Substitutions in a nanobody against a BrnT family toxin

The starting design was a 112-residue nanobody (VHH), modelled with its three CDR loops against a strand, a helix and adjoining loops of a BrnT family toxin.

Target sequence: MYFEWDEHKRLRNLEIHLIDFEDAARVFDAPYLKMRSDRGEETRFVAIGVLKGIEIAVVYTERQEACRIISARRARVNERTEYHEALKGSASERPD

Starting design: EVQLVESGGGLVQAGGSLRLSCVASGINIRTHLIAWYRQPPGNERDWVATILGEIIYYADSVKGRFTVSRDNAKNTLYLQMNSLEPEDTATYYCWDHFNKIWGQGTLVTVSS

Co-folded model of the target and the binder:
Amino acid sequence: MYFEWDEHKRLRNLEIHLIDFEDAARVFDAPYLKMRSDRGEETRFVAIGVLKGIEIAVVYTERQEACRIISARRARVNERTEYHEALKGSASERPD
Amino acid sequence: EVQLVESGGGLVQAGGSLRLSCVASGINIRTHLIAWYRQPPGNERDWVATILGEIIYYADSVKGRFTVSRDNAKNTLYLQMNSLEPEDTATYYCWDHFNKIWGQGTLVTVSS
């Protein structure tokens, strides 16, 4: 998988969130939960995964040959909850 | 178009085994959270197992008896069910978390 990003955003993300996009890209080498995160007119995704023992959220878009990283931060409480509920099921549903 | 198709259900005596298949199209099961659920007659769907990459979780009621596996080349998820009991009687479904899509289900009946 090929990764790309805006270098100015990488440096700012490292300053603000203490996560380098180069390290965040390693989330995609292990299991991660893909979710939609549409914002405005652009389709975006969030990958919830583990980096060095810490759950992080990587916001990205898909390009033809690349994953474009937009931001990377610690996963929020609601994102961690969604991750755990998706992994272990939380409720029964009736079929229609 | 995303589609999940379960198969392999049938009638089996208690203590027996079955292997269910979930064939996926329109997604790559390698990168999606996929789960097995089951719906006993007249009851709600219950979670059975989840696979995400190399992580696999099982409901307590099936641990040690059921095994999930994946064949990436065939884009197929399997549920190996051993030591079946009448309480395992249900329609079994696979579920793709990302798209919120269910398969049509495959019926498993375990006779005493």
């Amino acid at each position: 998988m090929y990764f790309e990003w805006d270098e100015h955003k990488r440096l700012r993300n490292l300053e603000i969130h203490l996560i380098d996009f180069e390290d965040a890209a390693r989330v995609f080498d292990a299991p991660y939960l893909k979710m939609r995160s549409d914002r405005g007119e652009e389709t975006r995704f969030v990958a919830i995964g583990v980096l060095k023992g810490i759950e992080i959220a990587v916001v990205y878009t898909e390009r033809q040959e690349a994953c474009r990283i937009i931001s990377a931060r610690r996963a929020r409480v609601n994102e961690r909850t969604e991750y755990h509920e998706a992994l272990k099921g939380s409720a029964s549903e009736r079929p229609d | 178009e995303v589609q999940l198709v379960e198969s392999g259900g049938g009638l089996v005596q208690a203590g027996g085994s079955l292997r269910l298949s979930c064939v996926a199209s329109g997604i790559n099961i390698r990168t999606h959270l996929i789960a097995w659920y089951r719906q006993p007659p007249g009851n709600e769907r219950d979670w059975v197992a989840t696979i995400l990459g190399e992580i696999i979780y099982y409901a307590d009621s099936v641990k040690g008896r059921f095994t999930v596996s994946r064949d990436n080349a065939k884009n197929t998820l399997y549920l190996q069910m051993n030591s079946l009991e009448p309480e395992d009687t249900a329609t079994y479904y696979c579920w793709d978390h990302f798209n919120k899509i269910w398969g049509q289900g495959t019926l498993v009946t375990v006779s005493s």

Numbering is sequential along each chain and follows no antibody scheme. In the binder's CDR1, L33 lay against the target's own L33, A86 and L87. In CDR2, T50, L52 and Y57 gathered around target L87, while framework W47 covered target K88 and G89. CDR3 reached target L33 through R36, F45, E82 and A86.

Nothing was measured in the lab; all structures and effects were computed. A script chose the substitutions, and each mutant was built on and compared with the baseline, the best design so far.

There was reason to expect that L33P+Y57F made binding much weaker. No reliable placement emerged. Proline may have distorted the backbone where binder L33 bridged the target's strand and helix, though position 57 also lost its hydroxyl.

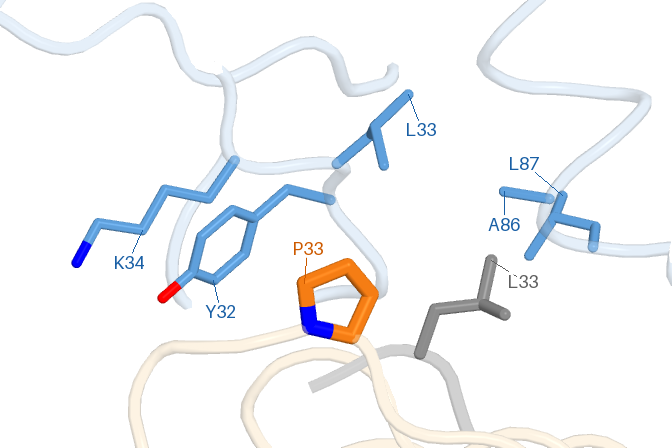
L33P near target L33, A86 and L87, with the old side chain gray, the new one orange and target residues blue. Only one of the repeated predictions is pictured each time, with dashes for its possible hydrogen bonds; the discussion ignores those that don't recur across predictions.

In the L52Y+I55A mutant, the predicted hold on the target was far weaker, and the pose uncertain. Binder L52 had touched target Y32, L33 and L87, and I55 target P31. Tyrosine may have crowded this patch while alanine left a gap.

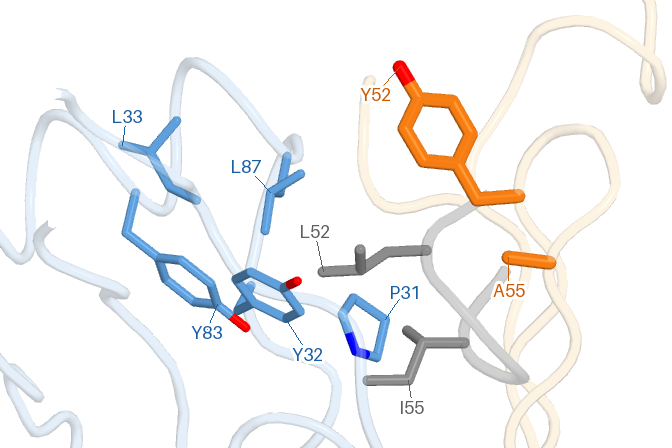
L52Y+I55A near target P31, Y32 and L87.

Next came L33F+F98L, which badly hurt predicted binding. The binder could not be placed with confidence. Phenylalanine was perhaps too bulky at 33, and leucine offered less surface where binder F98 had met target K34, M35, R36 and F45.

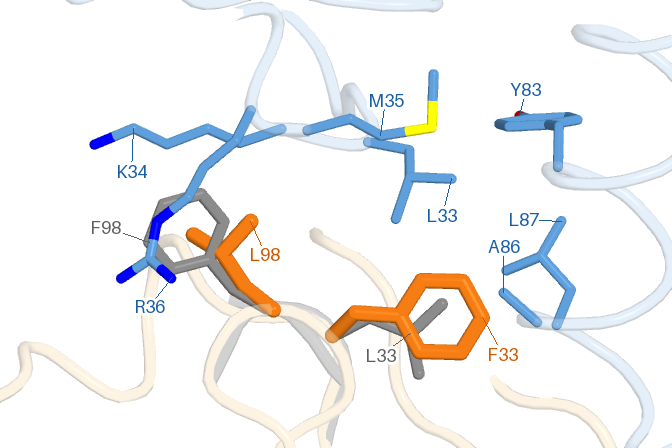
L33F+F98L laid onto the earlier pose, near target L33, K34 and L87.

Y57M+H97V underperformed the baseline in the prediction and gave no dependable pose. Valine could not keep binder H97's hydrogen bond to target E82, and methionine replaced a ring that had rested on target L87 and K88. Either might have mattered.

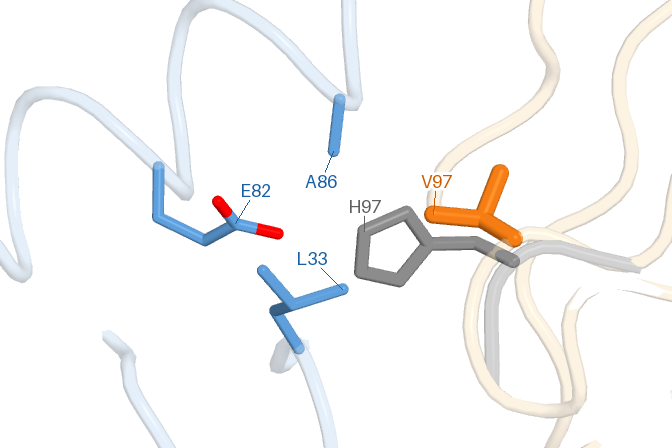
H97V laid onto the earlier pose, near target L33, E82 and A86.

After E54I+F98M, the binder showed a large loss in predicted affinity. Binder E54 had only grazed target P31, whereas F98 had made broad contact, but with the new arrangement unresolved, neither substitution could be singled out.

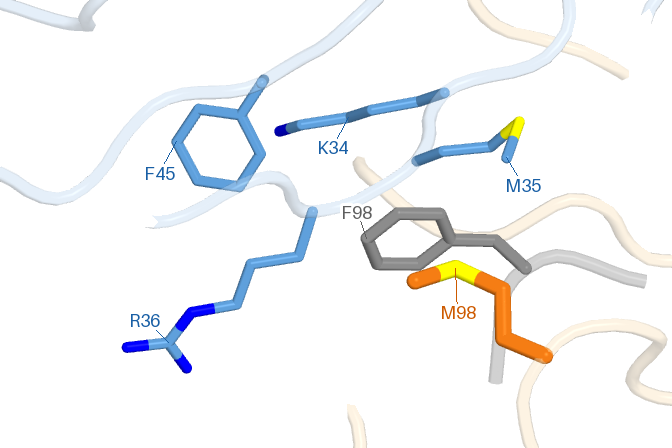
F98M near target K34, M35, R36 and F45.

With L33F+F98K in place, modelled engagement was far worse than the baseline's, with no clear pose. The larger ring at 33 was again a suspect, and lysine may have been repelled by target K34 and R36.

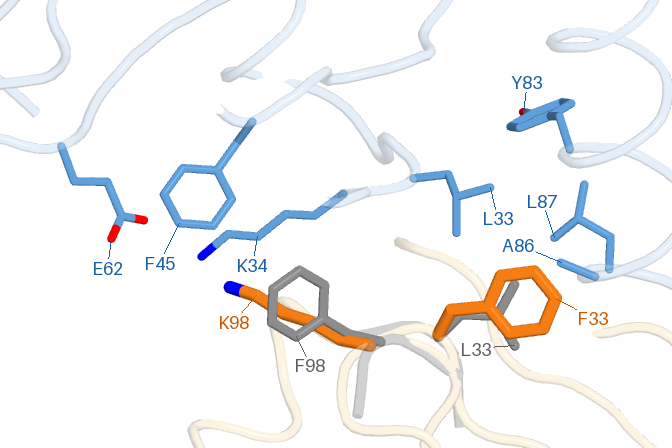
L33F+F98K laid onto the earlier pose, near target L33, K34 and L87.

T50M+F98Q was expected to weaken binding greatly. Binder T50 had hydrogen-bonded to the backbone of target L87, a job suited to a small hydroxyl-bearing side chain. Methionine plausibly spoiled it, though the placement was unreliable and glutamine's share unknown.

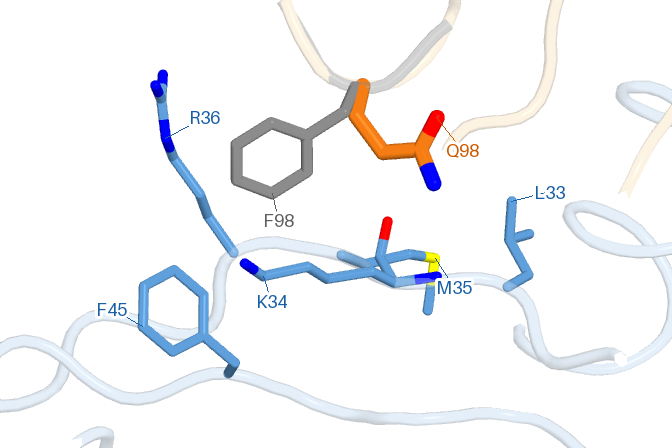
F98Q laid onto the earlier pose, near target K34, M35 and R36.

In the I55V+N99S mutant, the computed hold was much weaker and the pose doubtful. Both side chains became shorter, possibly loosening binder I55's contact with target P31 and N99's hydrogen bond to target R36.

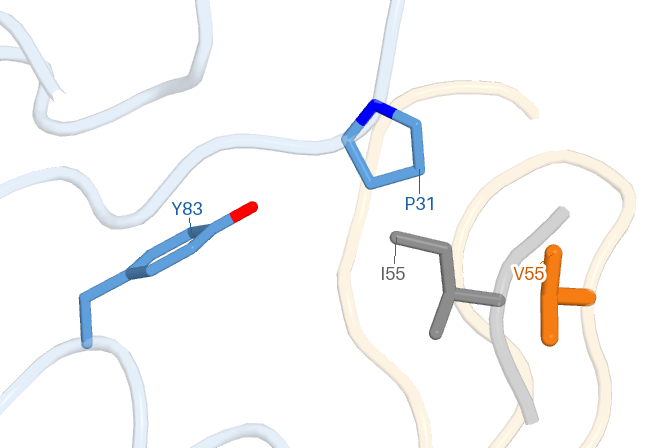
I55V near target P31 and Y83.

Then came L33M+K100R, which sharply reduced predicted binding and left the binder's position unsettled. Binder K100 had scarcely reached target E82, so replacing the branched leucine with flexible methionine seemed the likelier cause.

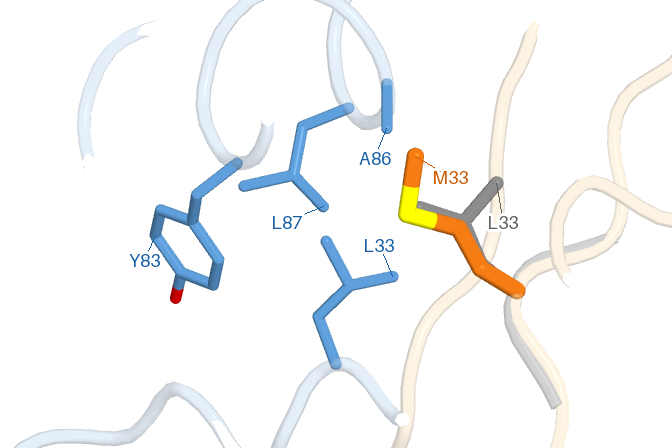
L33M laid onto the earlier pose, near target L33, A86 and L87.

Y57H+F98N outperformed the baseline in the prediction, and both substitutions were carried forward. The pose shifted. Binder N98 traded phenylalanine's broad packing for hydrogen bonds to the backbone of target Y32 and K34, while resting on target L33 and K34. Its short amide, both donor and acceptor, probably suited this exposed backbone. Binder H57 kept contact with target L87 but not K88.

Elsewhere, binder R30 and T31 gained hydrogen bonds to the backbone of target D29 and Y32, respectively, and T31 met target A30. Binder I55 left target P31, and H97 lost its bond to target E82. The gain could be credited only to the pair.

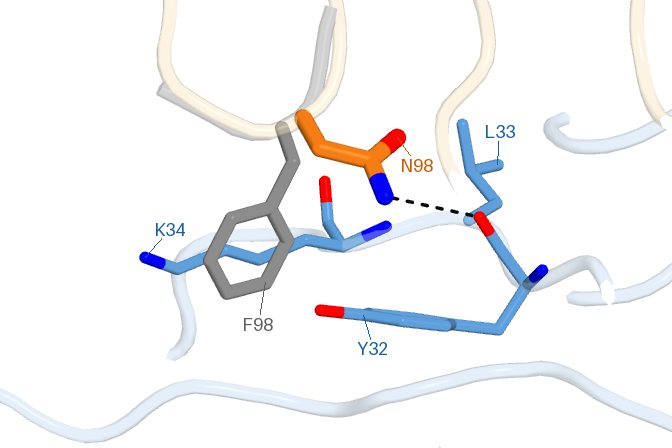
F98N near target Y32, L33 and K34, with the old binder laid onto the new pose.

After L52Y+I55E, predicted affinity fell far below the new baseline's, and no trustworthy pose remained. Binder L52 had been nestled among target P31, Y83 and L87, with I55 also on L87. Extra bulk and a charge probably suited this hydrophobic patch poorly.

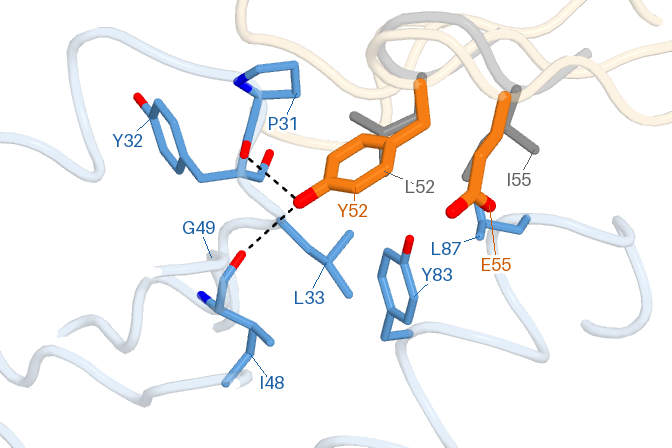
L52Y+I55E near target P31, Y83 and L87.

With R30G+N98W in place, the target was engaged far worse in the model, and the geometry was uncertain. Both original residues had hydrogen-bonded to the target's backbone. Glycine may have loosened CDR1, and tryptophan was unlikely to reproduce asparagine's bonds.

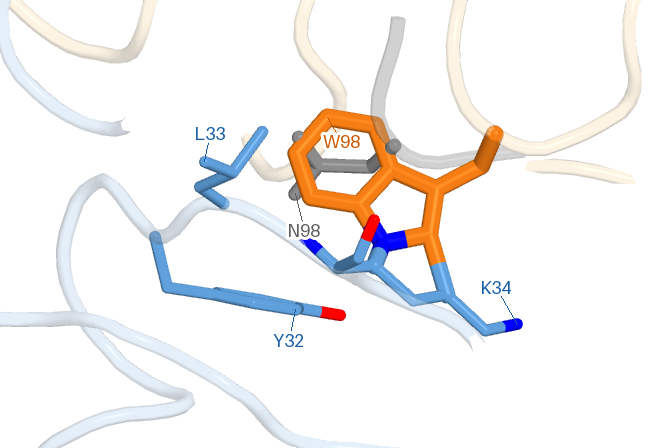
N98W near target Y32, L33 and K34.

There was reason to expect that T31I+H97L weakened binding. Binder I31 kept the backbone-to-backbone bond with target Y32 and added contact with target P31, and H57 regained target K88. However, binder L97 lost histidine's contacts with target A86 and S92, and the two chains' L33 residues parted. These losses apparently outweighed the gains.

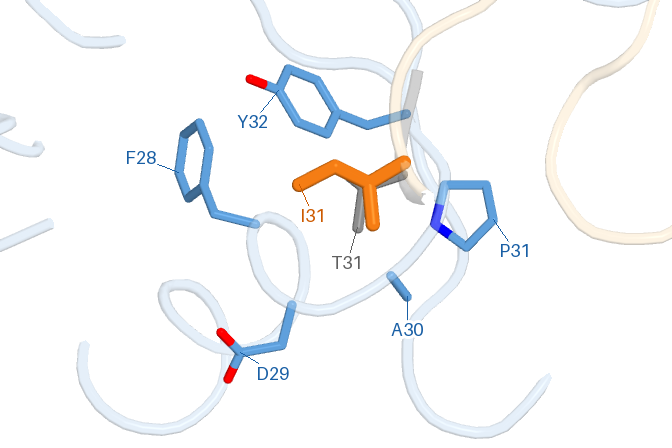
T31I near target A30, P31 and Y32.

In the L52N+I55L mutant, the predicted hold was far weaker, without a credible pose. Asparagine brought a polar amide to the position facing target P31, Y83 and L87, probably a greater disturbance than the altered branching at 55.

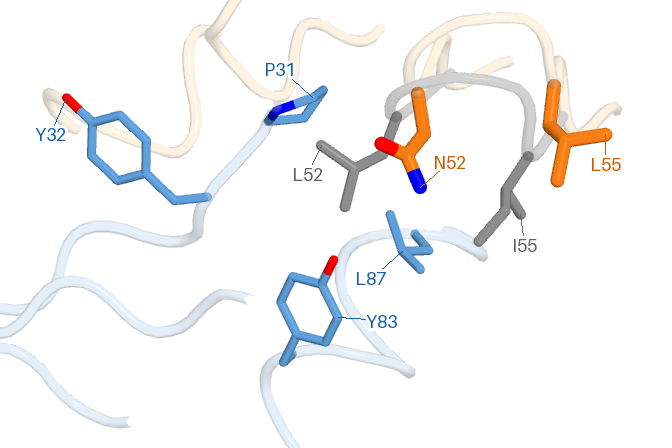
L52N+I55L near target P31, Y83 and L87.

Next was N28P+N99D, which helped predicted binding and became the baseline. Binder N99 had only brushed target K34, whereas the negatively charged D99 formed a salt bridge with it, a likely source of the gain. Position 28 had no consistent target contact before or after, although proline could have stiffened CDR1.

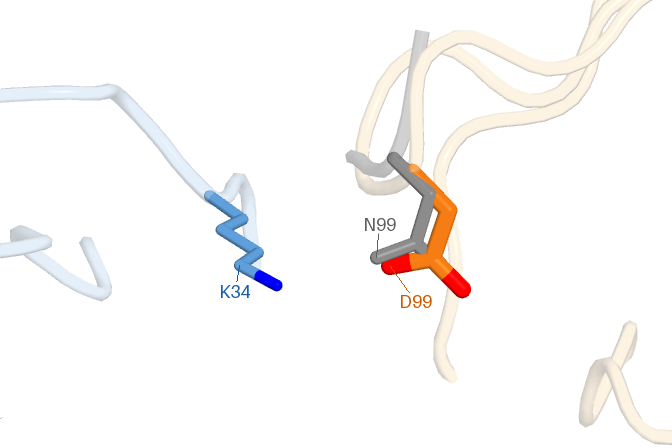
N99D near target K34.

After L33V+L52S, computed affinity dropped steeply and the binder had no convincing placement. Both leucines had pressed on target L87 and its neighbors, so the smaller replacements probably hollowed out the hydrophobic center of the interface.

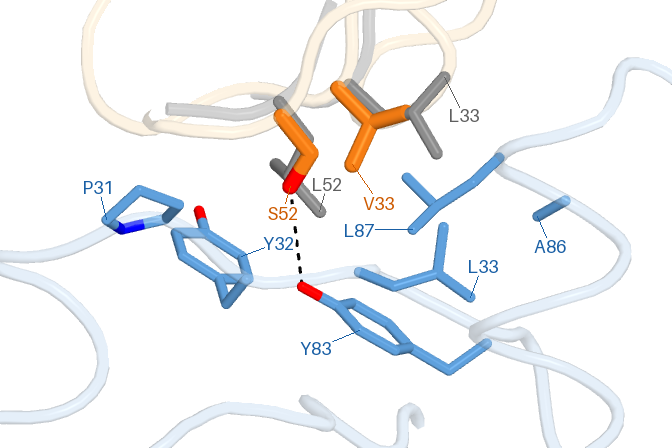
L33V+L52S near target L33, Y83 and L87.

With I29L+H57E in place, predicted engagement was better than the baseline's, and both substitutions were kept. Binder H57 had by then been touching target L87 and K88. E57 stayed against L87 and formed a salt bridge with K88, which plausibly explained the improvement. Position 29 made no lasting target contact in either form, but an indirect effect remained possible.

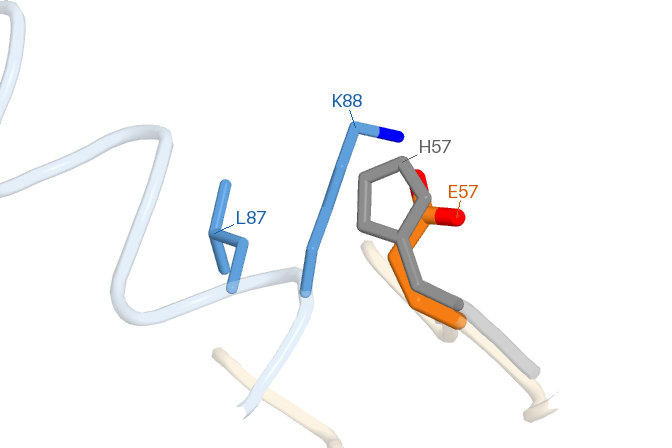
H57E near target L87 and K88.

The best design overall was N28P+I29L+Y57E+F98N+N99D. It had a confidently modelled interface and was predicted to bind far better than the start.

Final design: EVQLVESGGGLVQAGGSLRLSCVASGIPLRTHLIAWYRQPPGNERDWVATILGEIIEYADSVKGRFTVSRDNAKNTLYLQMNSLEPEDTATYYCWDHNDKIWGQGTLVTVSS

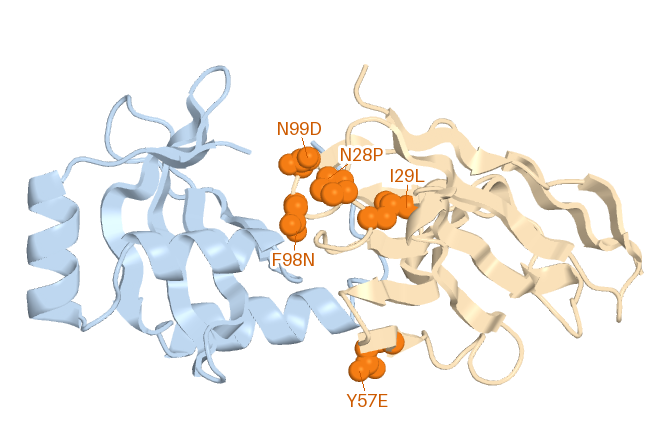
The final complex, with the target pale blue, the binder pale orange and side chains that differ from the start as orange spheres.

The predictions favored a hydrophobic center around target L87: leucines at binder positions 33 and 52, isoleucine at 55, and threonine at 50 bonding to the target's backbone. Beside it they favored further hydrogen bonds to the target's backbone, from binder R30, T31 and a short amide at 98. Acidic side chains at binder 57 and 99 matched target K88 and K34. Binder H97 rested on target L33 and A86, while H32, W47 and W102 added contacts that were never varied.

Because substitutions always came in pairs, these preferences were inferences. On that footing, the predictions argued against resizing or reshaping the central leucines, putting polar or charged groups at 52 or 55, and trading the small hydrogen-bonding residues at 50 and 98 for bulky ones.